Client: The target is an alpha/beta domain hydrolase from Peptoniphilus, possibly one domain of the full protein.

Target sequence: MKEIENKKLKGDKILINYVDEGSGTTLLFLHGNLVSHHYFKKEILEFKDRYRVVAPDTRGHGQSSFGSGPVNLDTLSDDLHMLIKSLGLKDIVLIGHSDGANIALKYLTKYDDVIGAVSLSGNISPKGLFRIPYLFFEMRRKITHFLGRFNKKYMERSILLSLITESQNISMEDLKKIKVPVLYIVGSKDIIDIDHTNKMVANTPKGSLYVAKGVGHHVLKNYLPAEKLIEEFVNTLIKK

Starting minibinder: MSIDLDDDAALRRLIRRRLRERGSTTRVRRDPDGRFVIGDGSLTVIPAEDEAAEEFVRRLVALALAA

Predicted starting complex, target first:
Amino acid sequence: MKEIENKKLKGDKILINYVDEGSGTTLLFLHGNLVSHHYFKKEILEFKDRYRVVAPDTRGHGQSSFGSGPVNLDTLSDDLHMLIKSLGLKDIVLIGHSDGANIALKYLTKYDDVIGAVSLSGNISPKGLFRIPYLFFEMRRKITHFLGRFNKKYMERSILLSLITESQNISMEDLKKIKVPVLYIVGSKDIIDIDHTNKMVANTPKGSLYVAKGVGHHVLKNYLPAEKLIEEFVNTLIKK
Amino acid sequence: MSIDLDDDAALRRLIRRRLRERGSTTRVRRDPDGRFVIGDGSLTVIPAEDEAAEEFVRRLVALALAA
């Protein structure tokens, strides 16, 4: 098992764990709900020889602290901005999966210091989920919220699940403000309604959409061509 | 050569030429909403209103070859 060094960034009442390997154009990986930068272990090891790869544990995940104050995409995008500025990152492509894709999209509506993004199974509203998957996550959130009366760890999990089930104040109109290319990738069997994804892409000025047929929510794990597609997209951003 | 993004025939000819130069015969069509649909329909690429045609074609061709 290859080891990747964990690094810590101390901010105002927050500690962010991240990895930072390699050099060159920065690929910044953002993981989904209730996981960590370990989700991208394969991609980090593969890409670090050709790019600078940075992968934080988002607030409340992995080795990052939960911090104080609200946990929502606005806060998480500000955490990302703090990391980017503290590390002096340049020529950045955001690569996010699920919640991580949503953080990337929120970031693009607020900041203009990245050159592009890849959204893997992202959504801008809970209404973008099919109803049964939505109800499953809402049930989990309610159960963990109830158990959180007896155990702080369950309360924290409930708050993190709310990133899936509650509005994060990203609109289709907000997507029109994005000035950099965005590659959207989604599986045809994903829990994200393809109609929602199509609307996001239509409202993204330099949008591209790839639908991986027969694949569910975990495109990077279950669709071999995804990594090559991502790298070719990144390469279109680097030249001149 | 300057190709207007609204000149569908010229733009499709440029795209097909660039794909052929790279050894690809992937089909390219444009849907009613103006989106370019590539191959079996898995890849869709949208030109920005002010995007230069050469930059758009470069982006489309790179993704099409990777797909």

Consultant: Every structure and binding outcome here comes from computational prediction, not from measurement.

Client: The first candidate is L65A, in the binder's second helix, where the leucine only grazes the target's K228. What happens?

Consultant: The predicted effect is positive, and this becomes the parent, the design that new candidates are built on and compared with. A65 still grazes K228, and the binder's R22 gains a salt bridge to the target's E232. Removing bulk that contributes little may let the helices settle more comfortably.

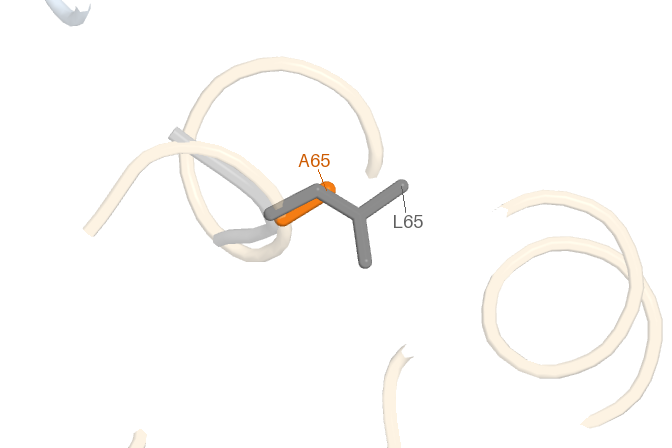
Close-up of L65A, with the old side chain gray and the new one orange; target residues are blue in these views, but none is near enough to draw here. Only one of the repeated predictions is pictured each time, with dashes for its possible hydrogen bonds; the description keeps to bonds found in a majority of the models.

Client: What about L43R, E51A and A67E? L43, in the third strand, and A67, at the chain's end, both rest against the target's Y210. E51, in a loop, touches its K206.

Consultant: Predicted affinity falls sharply, and the binder has no reliable placement. Putting charges on both sides of an aromatic ring may spoil a nonpolar contact, though losing the glutamate could matter as much.

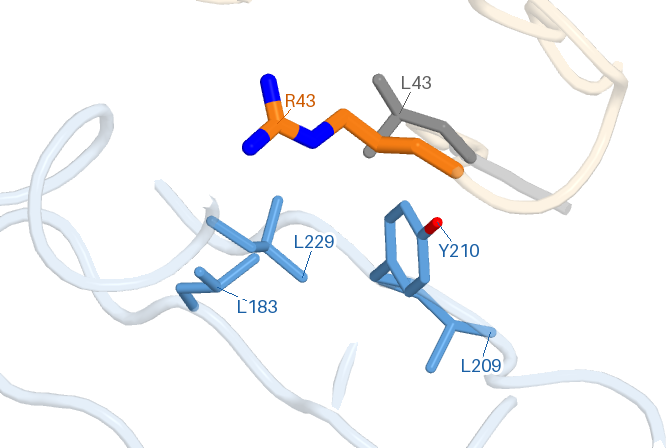
Close-up of L43R with target residues L183, L209, Y210 and L229.

Client: Next is R59V, in the second helix. The arginine lies against the target's P181 and K206, and hydrogen-bonds to S208 and the K206 backbone.

Consultant: The modelled interaction gets much weaker. V59 touches only the target's T236. The binder's A48 loses hold of target P205, and its E51 leaves K206, although its D40 gains a backbone hydrogen bond to K213. Valine probably lacks the reach and polar tip to secure the target loop around K206.

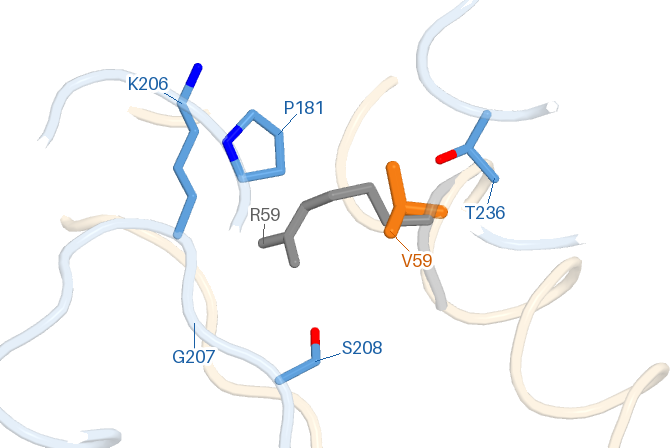
Close-up of R59V with target residues P181, K206, G207, S208 and T236.

Client: And I46Q, E51S and A66K? I46, just past the third strand, touches the target's V201 and pairs backbones with G207. E51 meets its K206, and A66, in the second helix, nestles against its K228, L229 and E232.

Consultant: This is computed to be strongly unfavorable, with no dependable binding arrangement. Lysine may be too large for alanine's place, and serine drops a negative charge near K206, but the causes cannot be separated.

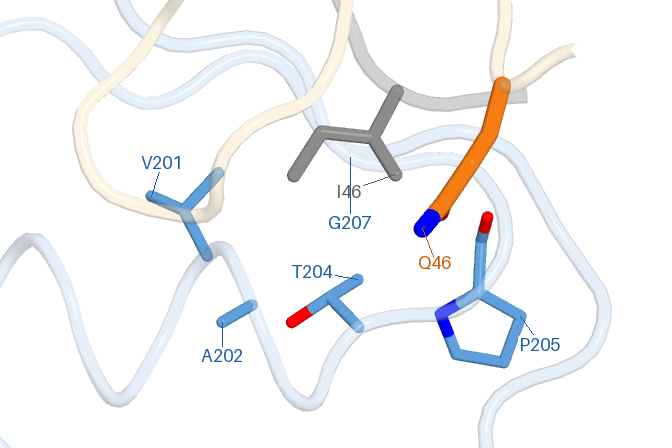
Close-up of I46Q, laid onto the parent's pose, with target residues V201, A202, T204, P205 and G207.

Client: Suppose we combine I46A, R59H and A66Y. On the target, I46 meets V201 and G207, R59 reaches P181, K206 and S208, and A66 meets K228, L229 and E232.

Consultant: The predicted effect is strongly negative. A46 keeps the backbone bond but loses V201. H59 hydrogen-bonds to the target's S208 and T236 and touches F233, while Y66 keeps alanine's neighbors and adds Y210, including a backbone hydrogen bond. However, the binder's A48 and E51 let go of P205 and K206. As with R59V, releasing that loop may outweigh any gains.

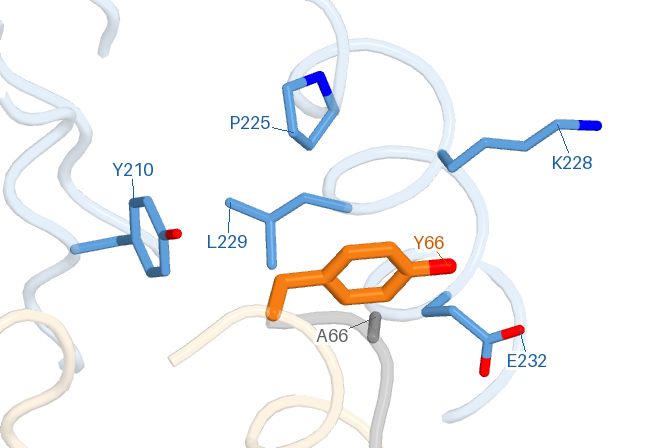
Close-up of A66Y with target residues Y210, P225, K228, L229 and E232.

Client: How about R59W, L63Q and A67L? R59 holds the target's P181, K206 and S208. L63, one helical turn along, sits on its L183 and F233, and A67 touches its Y210.

Consultant: Predicted affinity drops steeply, and no trustworthy pose emerges. Glutamine brings a polar amide to a hydrophobic patch, and the other two substitutions may crowd their neighbors. Any of them could be responsible.

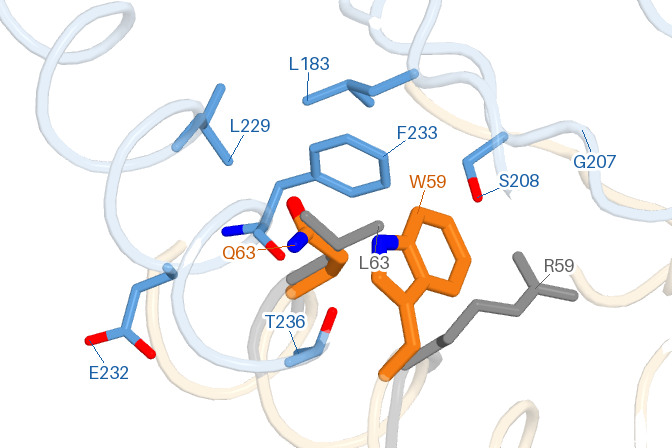
Close-up of R59W and L63Q, laid onto the parent's pose, with target residues L183, G207, S208, L229, E232, F233 and T236.

Client: Then S2P, near the binder's N-terminus, where serine makes no consistent contact with the target?

Consultant: The predicted effect is essentially neutral, so the parent stays. Proline makes no lasting contact either, as suits a position outside the interface.

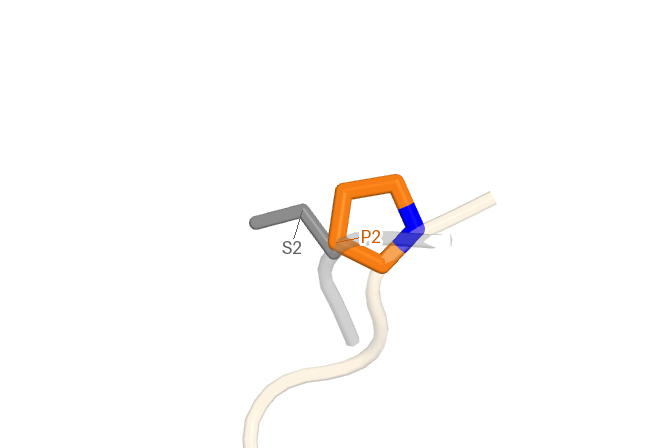
Close-up of S2P, with no target residue near enough to draw.

Client: Now I46N, P47V and R58Q. I46 contacts the target's V201 and G207, neighboring P47 brushes its P205, and R58, in the second helix, leans on its T236.

Consultant: The modelled interaction gets stronger, and all three substitutions enter the parent. N46 retains the backbone bond to G207, sits against that residue, and adds hydrogen bonds to the backbones of the target's V201 and T204. V47 and Q58 keep their predecessors' contacts. The binder's A48 loses its backbone bond to P205, and its R59 loosens from P181 and K206. Asparagine's short amide plausibly suits the exposed backbone where a target helix ends, but its contribution is not isolated.

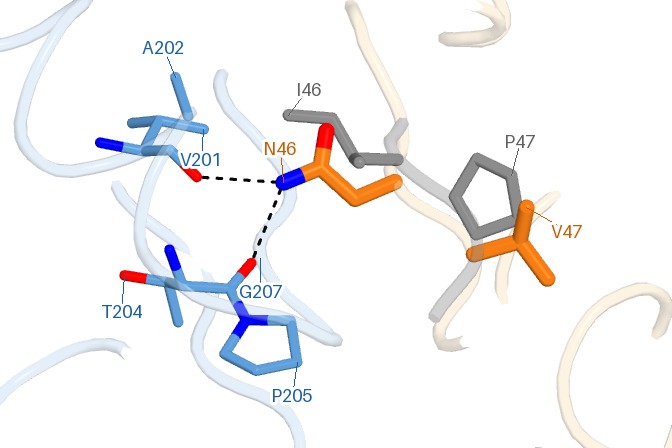
Close-up of I46N and P47V with target residues V201, A202, T204, P205 and G207.

Client: What do L43G, V45M and A65R do? L43 rests on the target's Y210. V45, in the same strand, skims its G207 and S208, and A65 skims its K228.

Consultant: They are computed to be unfavorable. G43 hardly reaches the target's L209 and Y210, while M45 settles on S208 and R65 forms a salt bridge with E232. The binder's R59 recovers contacts, but its N46, A48 and L63 lose side-chain contact with G207, K206 and L183, respectively. Losing leucine's cover of Y210 may be part of the cost.

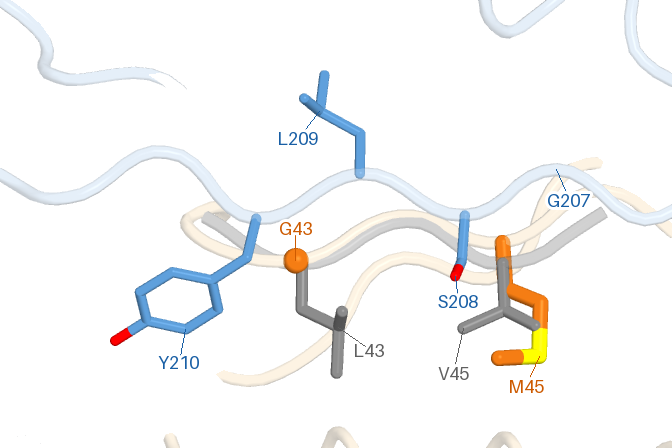
Close-up of L43G and V45M with target residues G207, S208, L209 and Y210.

Client: Consider T44W, N46P and A62R. T44, in the third strand, pairs backbones with the target's L209. N46 bonds to its V201, T204 and G207, and A62, in the second helix, lightly touches its E232 and T236.

Consultant: The predicted effect is severely negative, leaving the binder's position uncertain. Proline has neither a backbone NH nor a side-chain amide, so it cannot reproduce asparagine's bonding. The two bulky newcomers may also interfere.

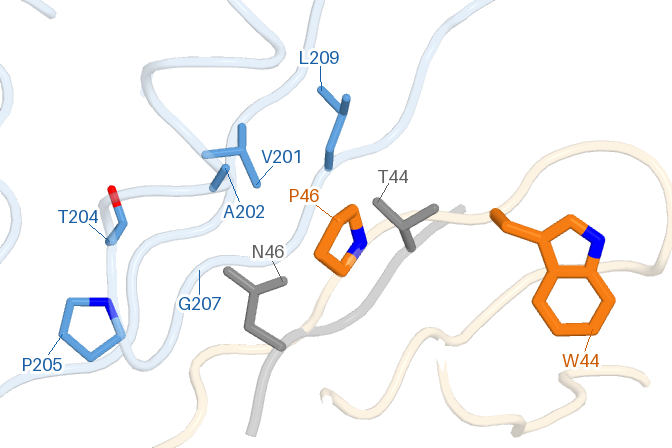
Close-up of N46P and T44W, laid onto the parent's pose, with target residues V201, A202, T204, P205, G207 and L209.

Client: And E51I alone? This loop glutamate lies against the target's K206.

Consultant: Predicted affinity falls a long way. I51 still touches K206, and the binder's R59 gains contact with the target's P181 and T236, so the contacts don't explain it. My inference is that a negative charge near that lysine matters, even without a salt bridge. That would also fit the candidates carrying alanine or serine here.

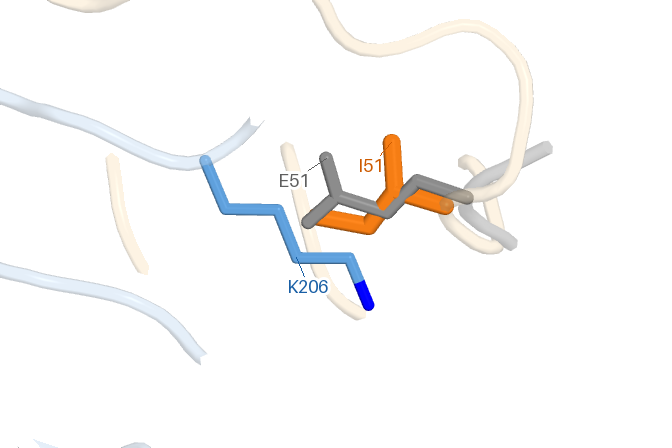
Close-up of E51I with target residue K206.

Client: Next come S42V, T44Y and N46Y. S42, just before the third strand, touches the target's Y210 and pairs backbones with V211. T44 pairs with its L209, and N46 bonds to its V201, T204 and G207.

Consultant: The modelled interaction becomes far weaker, with no convincing docked arrangement. All three positions help zip the binder onto a target strand, and larger side chains may keep the backbones apart.

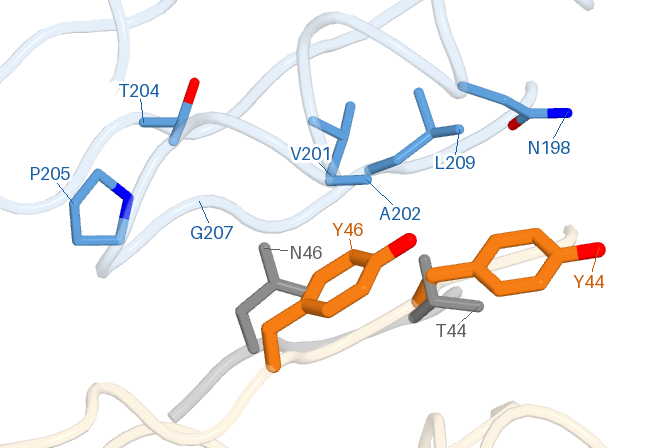
Close-up of N46Y and T44Y with target residues N198, V201, A202, T204, P205, G207 and L209.

Client: What about A66D, where alanine fits against the target's K228, L229 and E232?

Consultant: Predicted affinity falls. D66 makes a salt bridge with K228, but loses L229 and puts its negative charge near E232. The binder's R59 firms up against the target's P181, K206 and S208 without making up the difference. This spot seems to prefer a small, uncharged side chain.

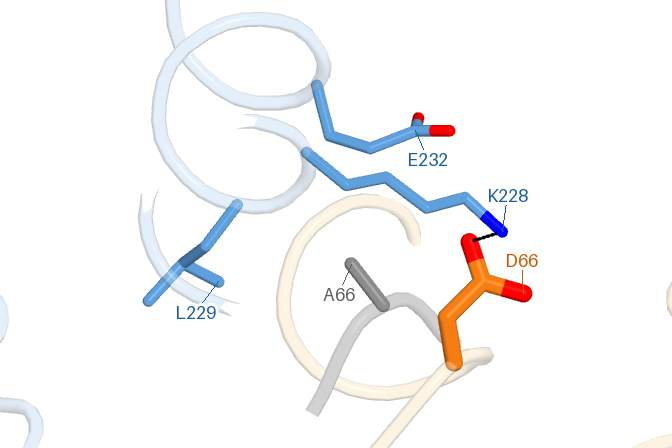
Close-up of A66D with target residues K228, L229 and E232.

Client: Take R59M, A65V and A67T. In this parent, R59 only brushes the target's P181, K206, S208, F233 and T236. A65 grazes its K228, and A67 touches its Y210.

Consultant: The combination is computed to be unfavorable. M59 settles on F233 and T236, V65 still grazes K228, and T67 adds the target's L229 to Y210. The contacts offer no clear explanation. Arginine's polar reach may be missed, or the beta-branched valine and threonine may disturb the end of the helix.

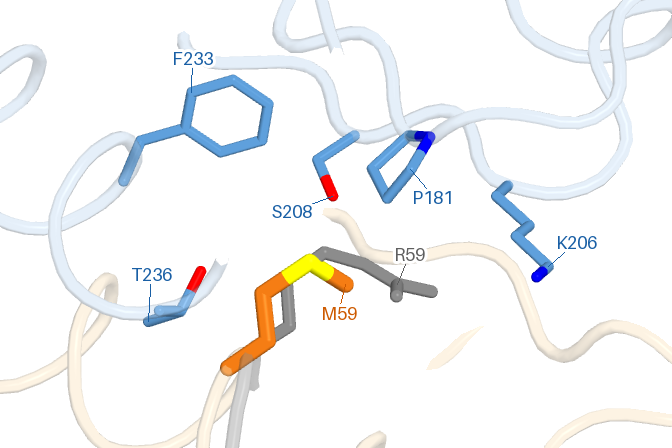
Close-up of R59M with target residues P181, K206, S208, F233 and T236.

Client: How does A66Y do by itself, replacing the alanine against the target's K228, L229 and E232?

Consultant: The modelled interaction gets weaker. Y66 keeps those neighbors and adds a backbone hydrogen bond with the target's Y210, while the binder's R59 engages K206 and S208. But the binder's A67 loses Y210, suggesting that the large ring displaces the helix tip.

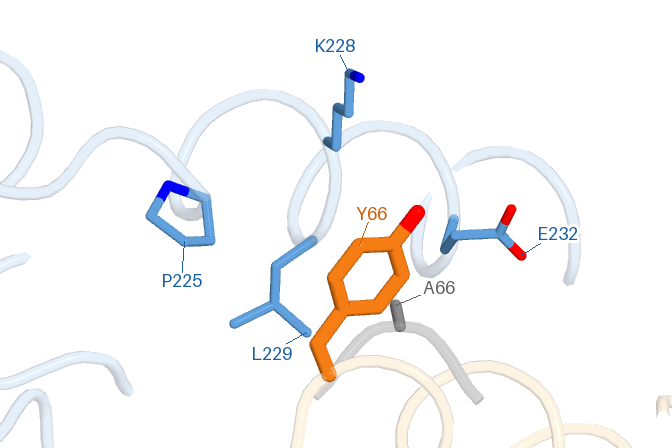
Close-up of A66Y with target residues P225, K228, L229 and E232.

Client: And S42G, L63M and A66E? On the target, S42 meets Y210 and V211, L63 sits on L183 and F233, and A66 meets K228, L229 and E232.

Consultant: The predicted effect is heavily negative. G42 keeps the backbone bond to V211, but both it and the binder's A67 lose Y210. M63 moves to the target's T236, and E66 to E232, N235 and T236. The binder's A62 also gains T236, and its R59 gains K206. The helix appears to slide off its hydrophobic patch, though no single substitution can be blamed.

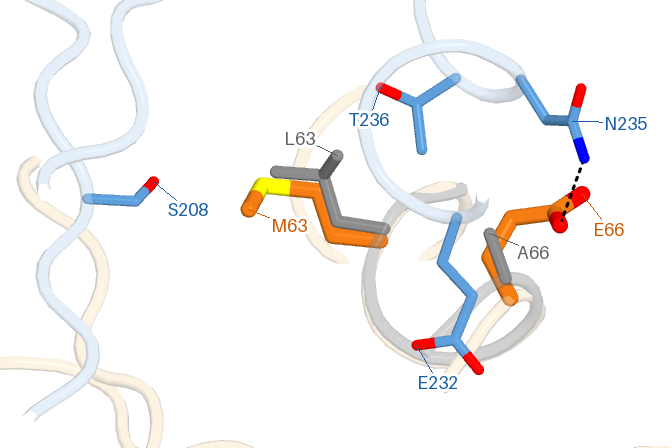
Close-up of A66E and L63M, with the parent laid onto the new pose, showing target residues S208, E232, N235 and T236.

Client: Which design comes out best overall?

Consultant: The one carrying L65A, I46N, P47V and R58Q. Its predicted binding is far better than the starting design's, and its interface is modelled with confidence.

Final sequence: MSIDLDDDAALRRLIRRRLRERGSTTRVRRDPDGRFVIGDGSLTVNVAEDEAAEEFVQRLVALAAAA

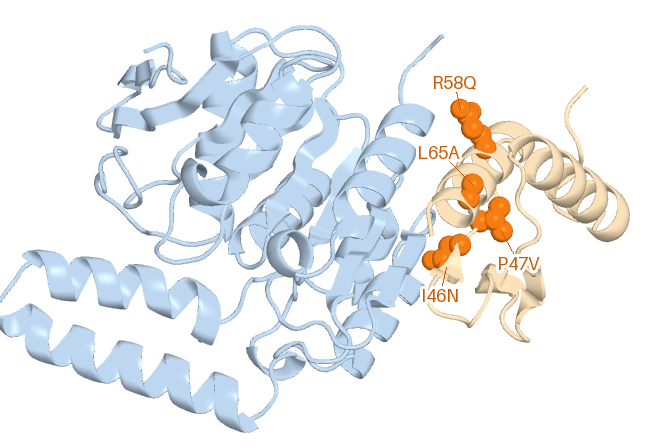
The final complex, with the target pale blue, the binder pale orange and the side chains that differ from the start as orange spheres.

Client: So what does this target want from a binder?

Consultant: The predictions favor a strand and a helix working together. Binder positions 42, 44 and 46 pair backbones with the target's V211, L209 and G207, and do best with compact side chains. Asparagine at 46 also reaches the backbones of V201 and T204, though it was favored only alongside V47 and Q58. The binder's L43, S42 and A67 surround the target's Y210.

On the helix, the predictions favor leucine at 63 for the target's L183 and F233, alanine at 66 against its K228, L229 and E232, and alanine over leucine at 65. They favor keeping the binder's E51 near the target's K206, and its R59 too, although that arginine's contacts vary. At the edges, binder R22 and D40 form salt bridges with target E232 and K213.

The predictions argue against bulk or charge at 66, losing the glutamate at 51, and shortening 59. Less certainly, because the substitutions came in groups, they discourage glycine or charge around Y210 and proline or aromatics along the paired strand. A new salt bridge or hydrogen bond is not expected to help if it costs the fit already in place.